Antibody mutations against ribosome maturation factor RimM

A surface that mixes exposed hydrocarbon, neutral amides and charges of both signs poses a chemical problem: a binder must cover it while compensating polar groups for the water they lose. Here that surface belongs to ribosome maturation factor RimM from Bacilli, and the binder is an antibody Fv. All structures and outcomes come from computed models and their interface scores, not from experiments.

Target sequence: MTYYRVARIVNTFGIRGQLKLIADTDFPEERFASGKTLYILKDLNSQPLASVQVAKAAIHKGTWLISFVDYDNINQVEGFKGCWLAIDESEQEELEEDSYYHHQLLGLEVVTLEGKTLGKIKEILQLGSNDVFVVQRNIPKAKDALIPFIGDVVKTVDLEAGQVKVELMEGLIDDEA

Starting design: VH: QVQLQESGPGLVKPSETLSLTCTVSGFSLKNSLLHWVRQAPGKGLEWLGVILYDGKTNYNTPFTSRLTISVDTSKNQFSLKLSSVTAADTAVYYCARQEARAIDHWGQGTLVTVSS VL: EIVLTQSPDFQSVTPKEKVTITCRASQSVGNFLHWYQQKPDQSPKLLIKHATTLQSGIPSRFSGSGSGTDFTLTINSLEAEDAATYYCQQNDGQVDTFGQGTKLEIK

The predicted pose of the binder on its target:
Amino acid sequence: MTYYRVARIVNTFGIRGQLKLIADTDFPEERFASGKTLYILKDLNSQPLASVQVAKAAIHKGTWLISFVDYDNINQVEGFKGCWLAIDESEQEELEEDSYYHHQLLGLEVVTLEGKTLGKIKEILQLGSNDVFVVQRNIPKAKDALIPFIGDVVKTVDLEAGQVKVELMEGLIDDEA
Amino acid sequence: QVQLQESGPGLVKPSETLSLTCTVSGFSLKNSLLHWVRQAPGKGLEWLGVILYDGKTNYNTPFTSRLTISVDTSKNQFSLKLSSVTAADTAVYYCARQEARAIDHWGQGTLVTVSS
Amino acid sequence: EIVLTQSPDFQSVTPKEKVTITCRASQSVGNFLHWYQQKPDQSPKLLIKHATTLQSGIPSRFSGSGSGTDFTLTINSLEAEDAATYYCQQNDGQVDTFGQGTKLEIK
């Protein structure tokens, strides 16, 4: 089983079993959500010391604090200091398929399925039902393109290549004058 | 059978130290948190602090300068000392046990009156 | 400090009626919210732990709901022996707090 780190446990906090974390993930709100299963590893190449369920996690004075179900005092968690919190491979794959942070998407190049480059994402509008990419066009004086982030339009998000592939619906851009 | 019993003087003079002991039985101290909670006459519950069997404590913020909670595992006792008392410290004092996260057993309480 | 605000402060109720008592936290406490009953001249007694879990030995007419900031204690058919003061308590932070209490009396 492969494990993917999401935080370093750096210290205890108080006597009620809370731990201070340095987050090591772009999705801390999702990774540390109440009810999630996390694994405690002394080092990333070892078997987990424990499997734990998040009771609560929140930022307190700029630092992530976490507590676990059934870990109610400092003596139960002091041995976790210096360990990694991790998720398993199936949890990693599931979350990567379902979500992207805005900072991962800003600056990506938008290309059509035919290979036409439209420009780069400069802004993301958060509308109730879906996000919309504001694409600064690579044509001088062209209006920004508004590309809805939905499966019918956005086909591929490739963060390594720095590209988003889209299938244009009629009327999404007005390059034809 | 889990039992907690408070004991100590019922009357304390202003500016002196209030001192109480809770004697416990019927459970393991190692996985329990032991609390002191008080209730002024006709008022609500006020949390004072908590102690682990190895002496680690956490106190309610207004009391940090006046409150000491301690434990003697050889006697199955933990205690409360509150220094520099005033009439505002007149209350029923409860000791209580937390198993897991909930306070599931309470002592019967002892009234301490602060009066000249 | 996490402030817990109960509503109402006092309620006079008829036997067999449904009673609800609310507790609102000043910040999220997850499910680290517990309910206690205190009858006159008695110690508090745990009713509900972790917002929703009924303590062993407590009648099933008591229930709890909510998470985060908004919590409710429900008595689904009030009995005469339920006349008491009810407190919510949180222990999510380093400092435990109690709500101010809700006193129930029988009409």

Binder residues are marked VH or VL and numbered sequentially along each chain, not by an antibody scheme. Each step mutates the incumbent, the best design so far, and its mutations carry forward only if the variant scores higher.

1. What happens when VH K56Y and VH A100N are made together? The lysine lies against target I74 and hydrogen-bonds to target N75, while the alanine grazes target D72. Predicted binding is greatly reduced. The variant cannot be placed reliably on the target; losing the lysine's contacts may matter, but either mutation could be responsible.

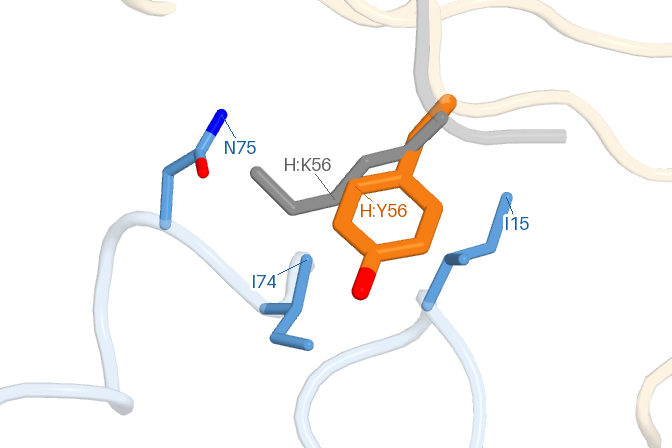
VH K56Y is shown with target I15, I74 and N75, with the old side chain gray, the new one orange and the target's residues blue. The close-ups each come from a single predicted structure, whose polar contacts are dashed; the description keeps to bonds found in a majority of the models.

2. How does VH D54Q fare alongside VH K56S? Both original residues hydrogen-bond to target N75, and the lysine also touches target I74. The variant scores far below the incumbent. No dependable binding geometry emerges, possibly because both partners of target N75 change at once.

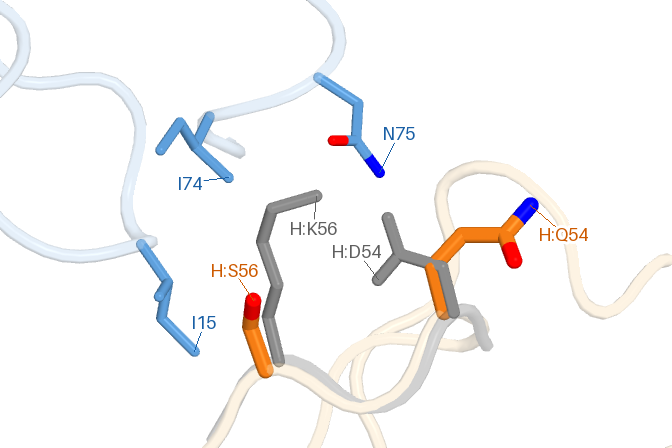
VH K56S and D54Q are overlaid on the earlier design's pose, with target I15, I74 and N75.

3. What follows from VH A100H with VL Q94E? The alanine just reaches target D72, and the glutamine rests on target F13 and hydrogen-bonds to target Q18. The modelled interface improves, and both mutations carry forward. The backbones of VH H100 and R101 now hydrogen-bond to target D72, while VL E94 keeps target F13 but loses the bond to Q18. The backbone bonds or the added negative charge may help, though neither mutation is tested alone.

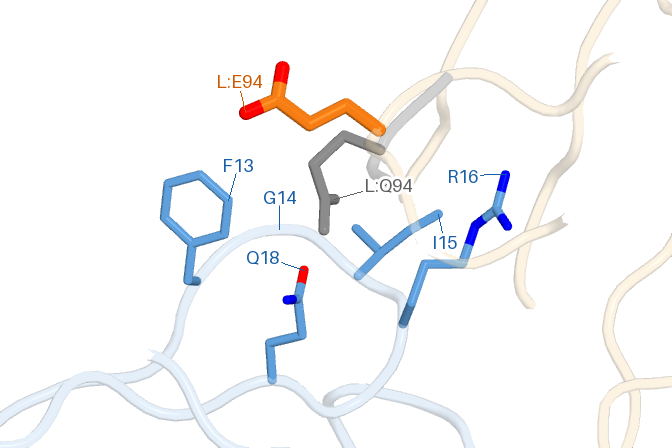
VL Q94E appears with target F13, G14, I15, R16 and Q18.

4. What does VH K30V do? This CDR-H1 lysine makes only glancing contact with target N73. Predicted binding is much weaker. Valine makes the same marginal contact, so the contacts do not explain the result.

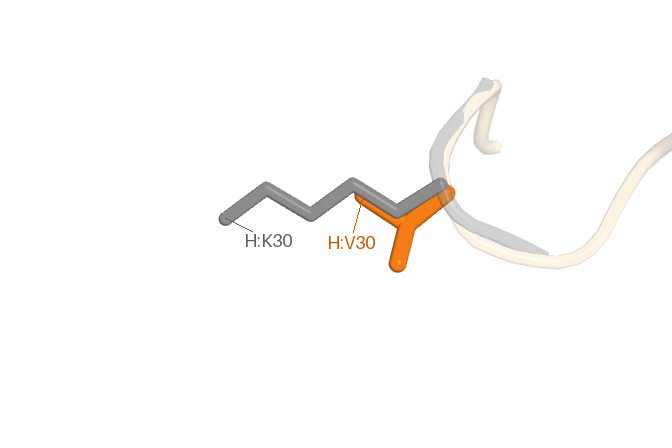
VH K30V is shown with no target residue near enough to draw.

5. Where does VH K56I rank? In the incumbent, this CDR-H2 lysine lies against target I15 and I74 and hydrogen-bonds to target N75. The variant scores far lower and has no trustworthy placement. Lysine probably suits this spot because its long carbon chain can meet the isoleucines while its amine reaches the amide. Isoleucine offers only hydrocarbon, and neither tyrosine nor serine reproduces that combination.

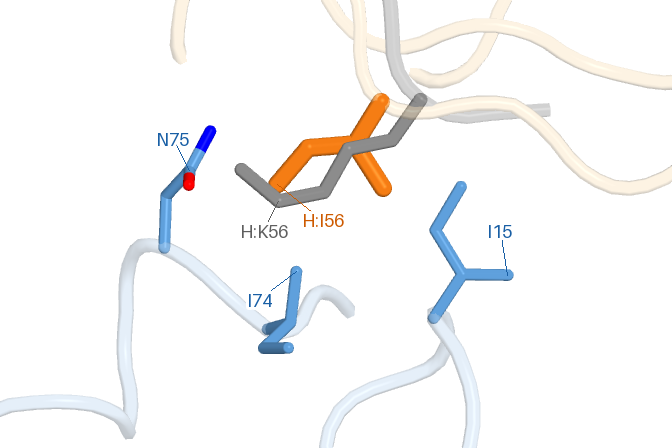
VH K56I is drawn beside target I15, I74 and N75.

6. What is the effect of VL S28Y? The backbone of this CDR-L1 serine hydrogen-bonds to target K56. Predicted binding is reduced. Tyrosine leans against that lysine and the hydrogen bond disappears, suggesting that ring contact is a poor exchange for a polar partner to the amine.

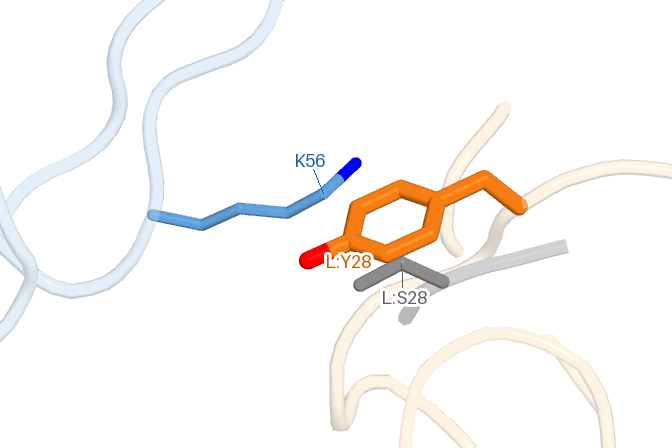
VL S28Y is shown with target K56.

7. How do VL F32Y and VL E94D perform together? The phenylalanine contacts target A55, and the glutamate contacts target F13. The modelled interface deteriorates sharply, leaving the binding geometry uncertain. An added hydroxyl may be awkward beside the target's methyl group, or the shorter acid may lack reach; the pair does not distinguish these possibilities.

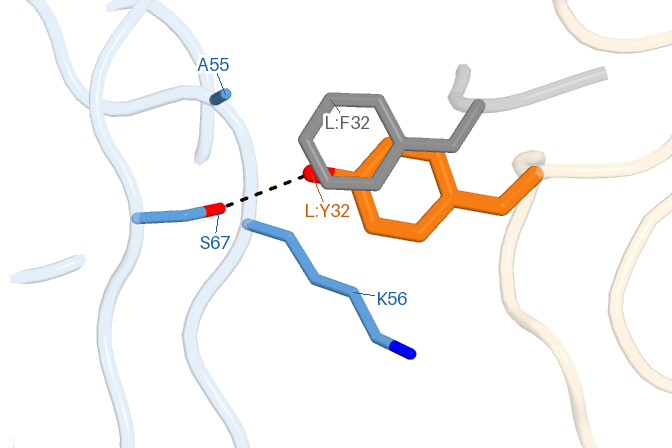
VL F32Y appears with target A55, K56 and S67.

8. What happens when VH H100G removes a side chain from CDR-H3? The histidine hydrogen-bonds through its backbone to target D72. Predicted binding is improved, and glycine enters the incumbent. It only skims target D72, and the backbone bond from VH R101 is lost too, so the contacts do not account for the gain. A small residue may let the loop settle with less strain.

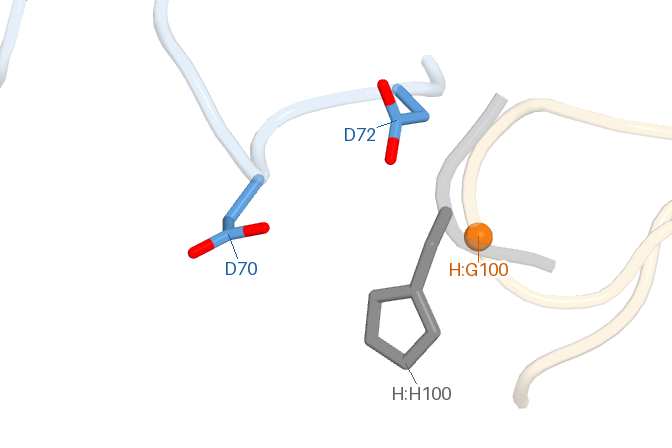
VH H100G is drawn with target D70 and D72.

9. How does the design respond to VH Q98E? This CDR-H3 glutamine hydrogen-bonds to target R16. The variant scores above the incumbent and replaces it. Glutamate forms a salt bridge with the arginine, the likely benefit of putting a charge on a similarly shaped side chain. VL N91 also gains contact with target R16, and VL E94 gains a hydrogen bond to target H60. Meanwhile, VH R101 loses its bond to the backbone of target R16 and sits near that residue's positive charge.

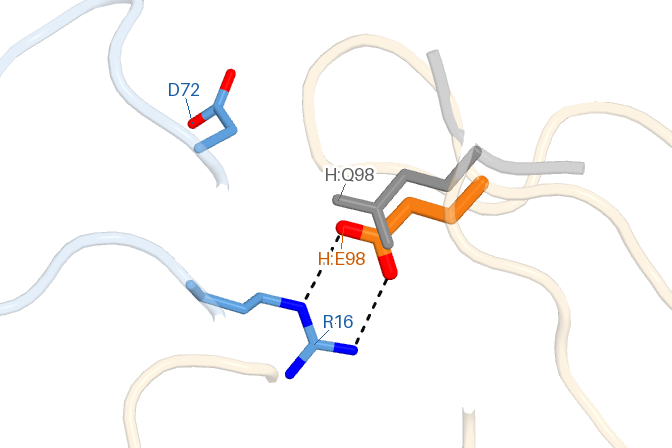
VH Q98E is shown with target R16 and D72.

10. What comes of pairing VH R101Y with VL N91H? Both original residues touch target R16, and the binder's arginine also forms a salt bridge with target D72. Predicted binding is far weaker, with no reliable model of the complex. Although the change removes a positive charge near target R16, the new rings may crowd that residue. Their separate effects are unknown.

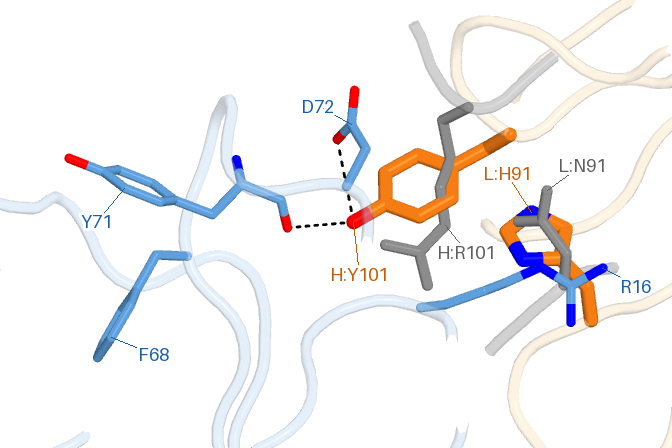
VH R101Y and VL N91H appear with target R16, F68, Y71 and D72.

11. How does VH E98H combine with VL N91D? The glutamate forms a salt bridge with target R16, and the asparagine lies against the same residue. This combination scores far below the incumbent, and its position on the target is unresolved. An acid at VL 91 may be unable to stand in for the one at VH 98, though either mutation could be harmful itself.

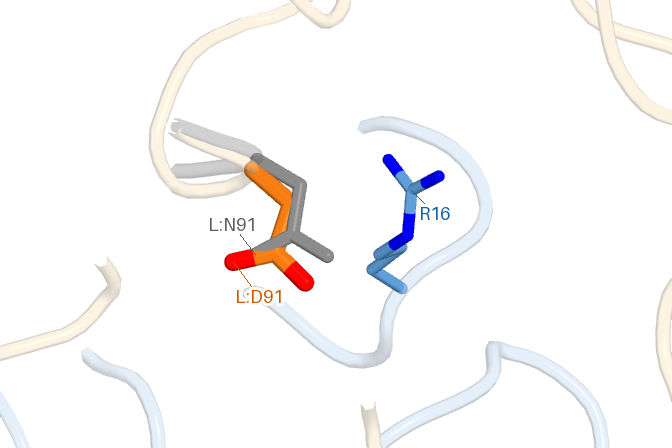
VL N91D is overlaid on the earlier design's pose, with target R16.

12. What does VH E98R do on its own? The glutamate is paired with the charge of target R16. The modelled interface deteriorates severely. No credible arrangement is available to inspect, but repulsion between the arginines is a reasonable inference, consistent with glutamate outscoring neutral glutamine here.

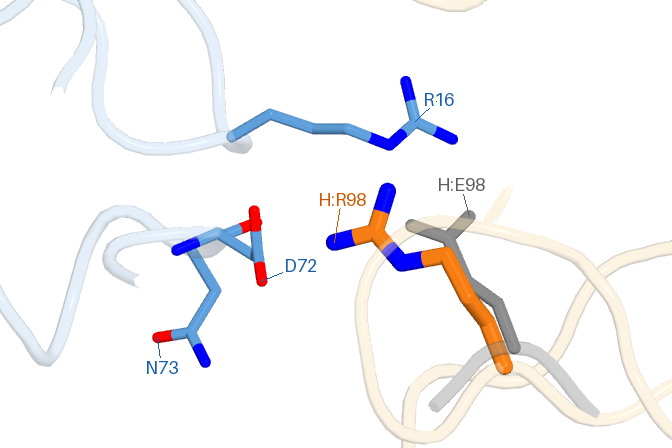
VH E98R is overlaid on the earlier design's pose, with target R16, D72 and N73.

13. How does VH L52Y compare with the incumbent? This CDR-H2 leucine nestles against target I15. Predicted binding is weaker. Tyrosine instead touches target N73, I74 and N75 and hydrogen-bonds to N73, while VH K56 picks up target I15 and VH R101 loses its contact and salt bridge with target D72. Leucine's nonpolar fit to the isoleucine may be worth more than the ring's broader contact.

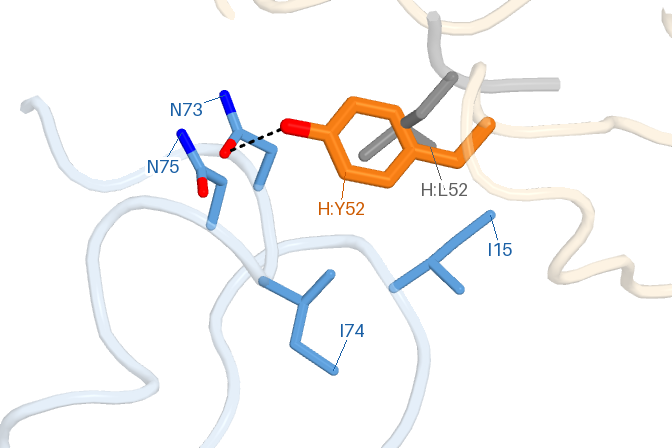
VH L52Y is drawn with target I15, N73, I74 and N75.

14. What results from VL F32I? The CDR-L1 phenylalanine covers target A55 and S67. Predicted binding is greatly reduced. Isoleucine makes no consistent contact with the target; elsewhere, VH E98 gains packing against target R16 and VH R101 loses its salt bridge to target D72. The flat ring probably spans a gap that the shorter, branched side chain cannot.

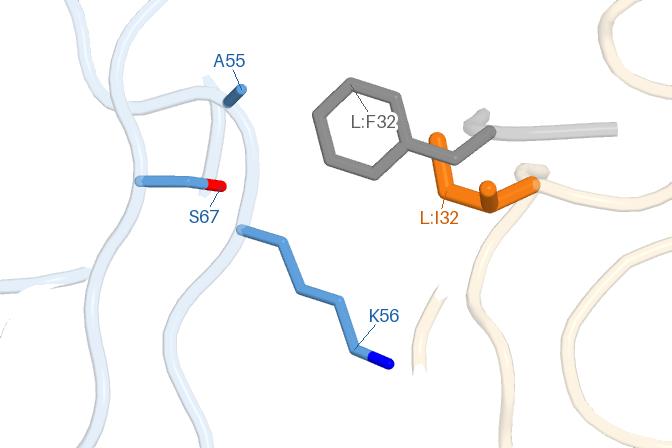
VL F32I is shown with target A55, K56 and S67.

15. Where does VH G100S leave the design? The glycine has only a light touch on target D72. Predicted binding is essentially unchanged, and the incumbent stays. Serine touches just as lightly, suggesting that either small residue fits. The salt bridge from VH R101 to target D72 disappears here too, so its loss alone is unlikely to explain steps 13 and 14.

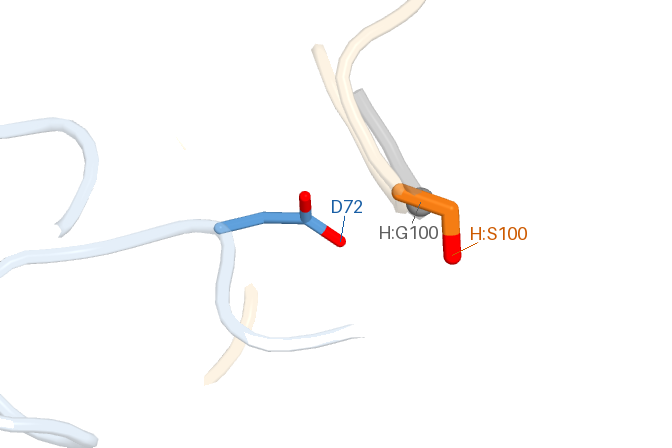
VH G100S appears with target D72.

The best design overall is the variant from step 9, which carries VH Q98E, VH A100G and VL Q94E relative to the start. It scores far above the starting design, and its interface is predicted with moderate confidence.

Final design: VH: QVQLQESGPGLVKPSETLSLTCTVSGFSLKNSLLHWVRQAPGKGLEWLGVILYDGKTNYNTPFTSRLTISVDTSKNQFSLKLSSVTAADTAVYYCAREEGRAIDHWGQGTLVTVSS VL: EIVLTQSPDFQSVTPKEKVTITCRASQSVGNFLHWYQQKPDQSPKLLIKHATTLQSGIPSRFSGSGSGTDFTLTINSLEAEDAATYYCQQNDGEVDTFGQGTKLEIK

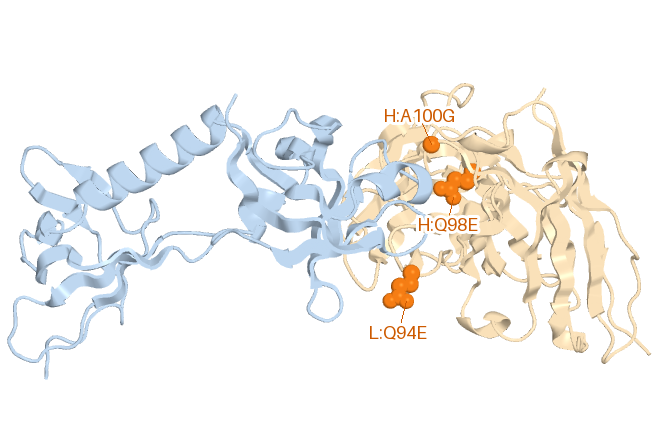
The whole final complex is shown with the target pale blue, the binder pale orange and the side chains that differ from the start as orange spheres.

Against this target, the predictions favor acids facing the basic residues. The clearest case is glutamate at VH 98, which joins VL D96 in pairing with target R16, flanked by VL N91 and VH R101. VL D92 pairs with target K56, and VL E94 touches target F13, hydrogen-bonds to H60 and forms a salt bridge with K61, although no step isolates these VL acids.

Around target I15, I74 and N75, the models favor an aliphatic leucine at VH 52 and a long, amine-tipped lysine at VH 56, with VH D54 also bonding to the amide. They prefer phenylalanine at VL 32 over target A55 and S67, serine at VL 28 with its backbone bond, and glycine or serine at VH 100. They disfavor a positive charge at VH 98, tyrosine at VH 52 or VL 28, isoleucine at VH 56 or VL 32, and, for reasons the contacts leave open, valine at VH 30.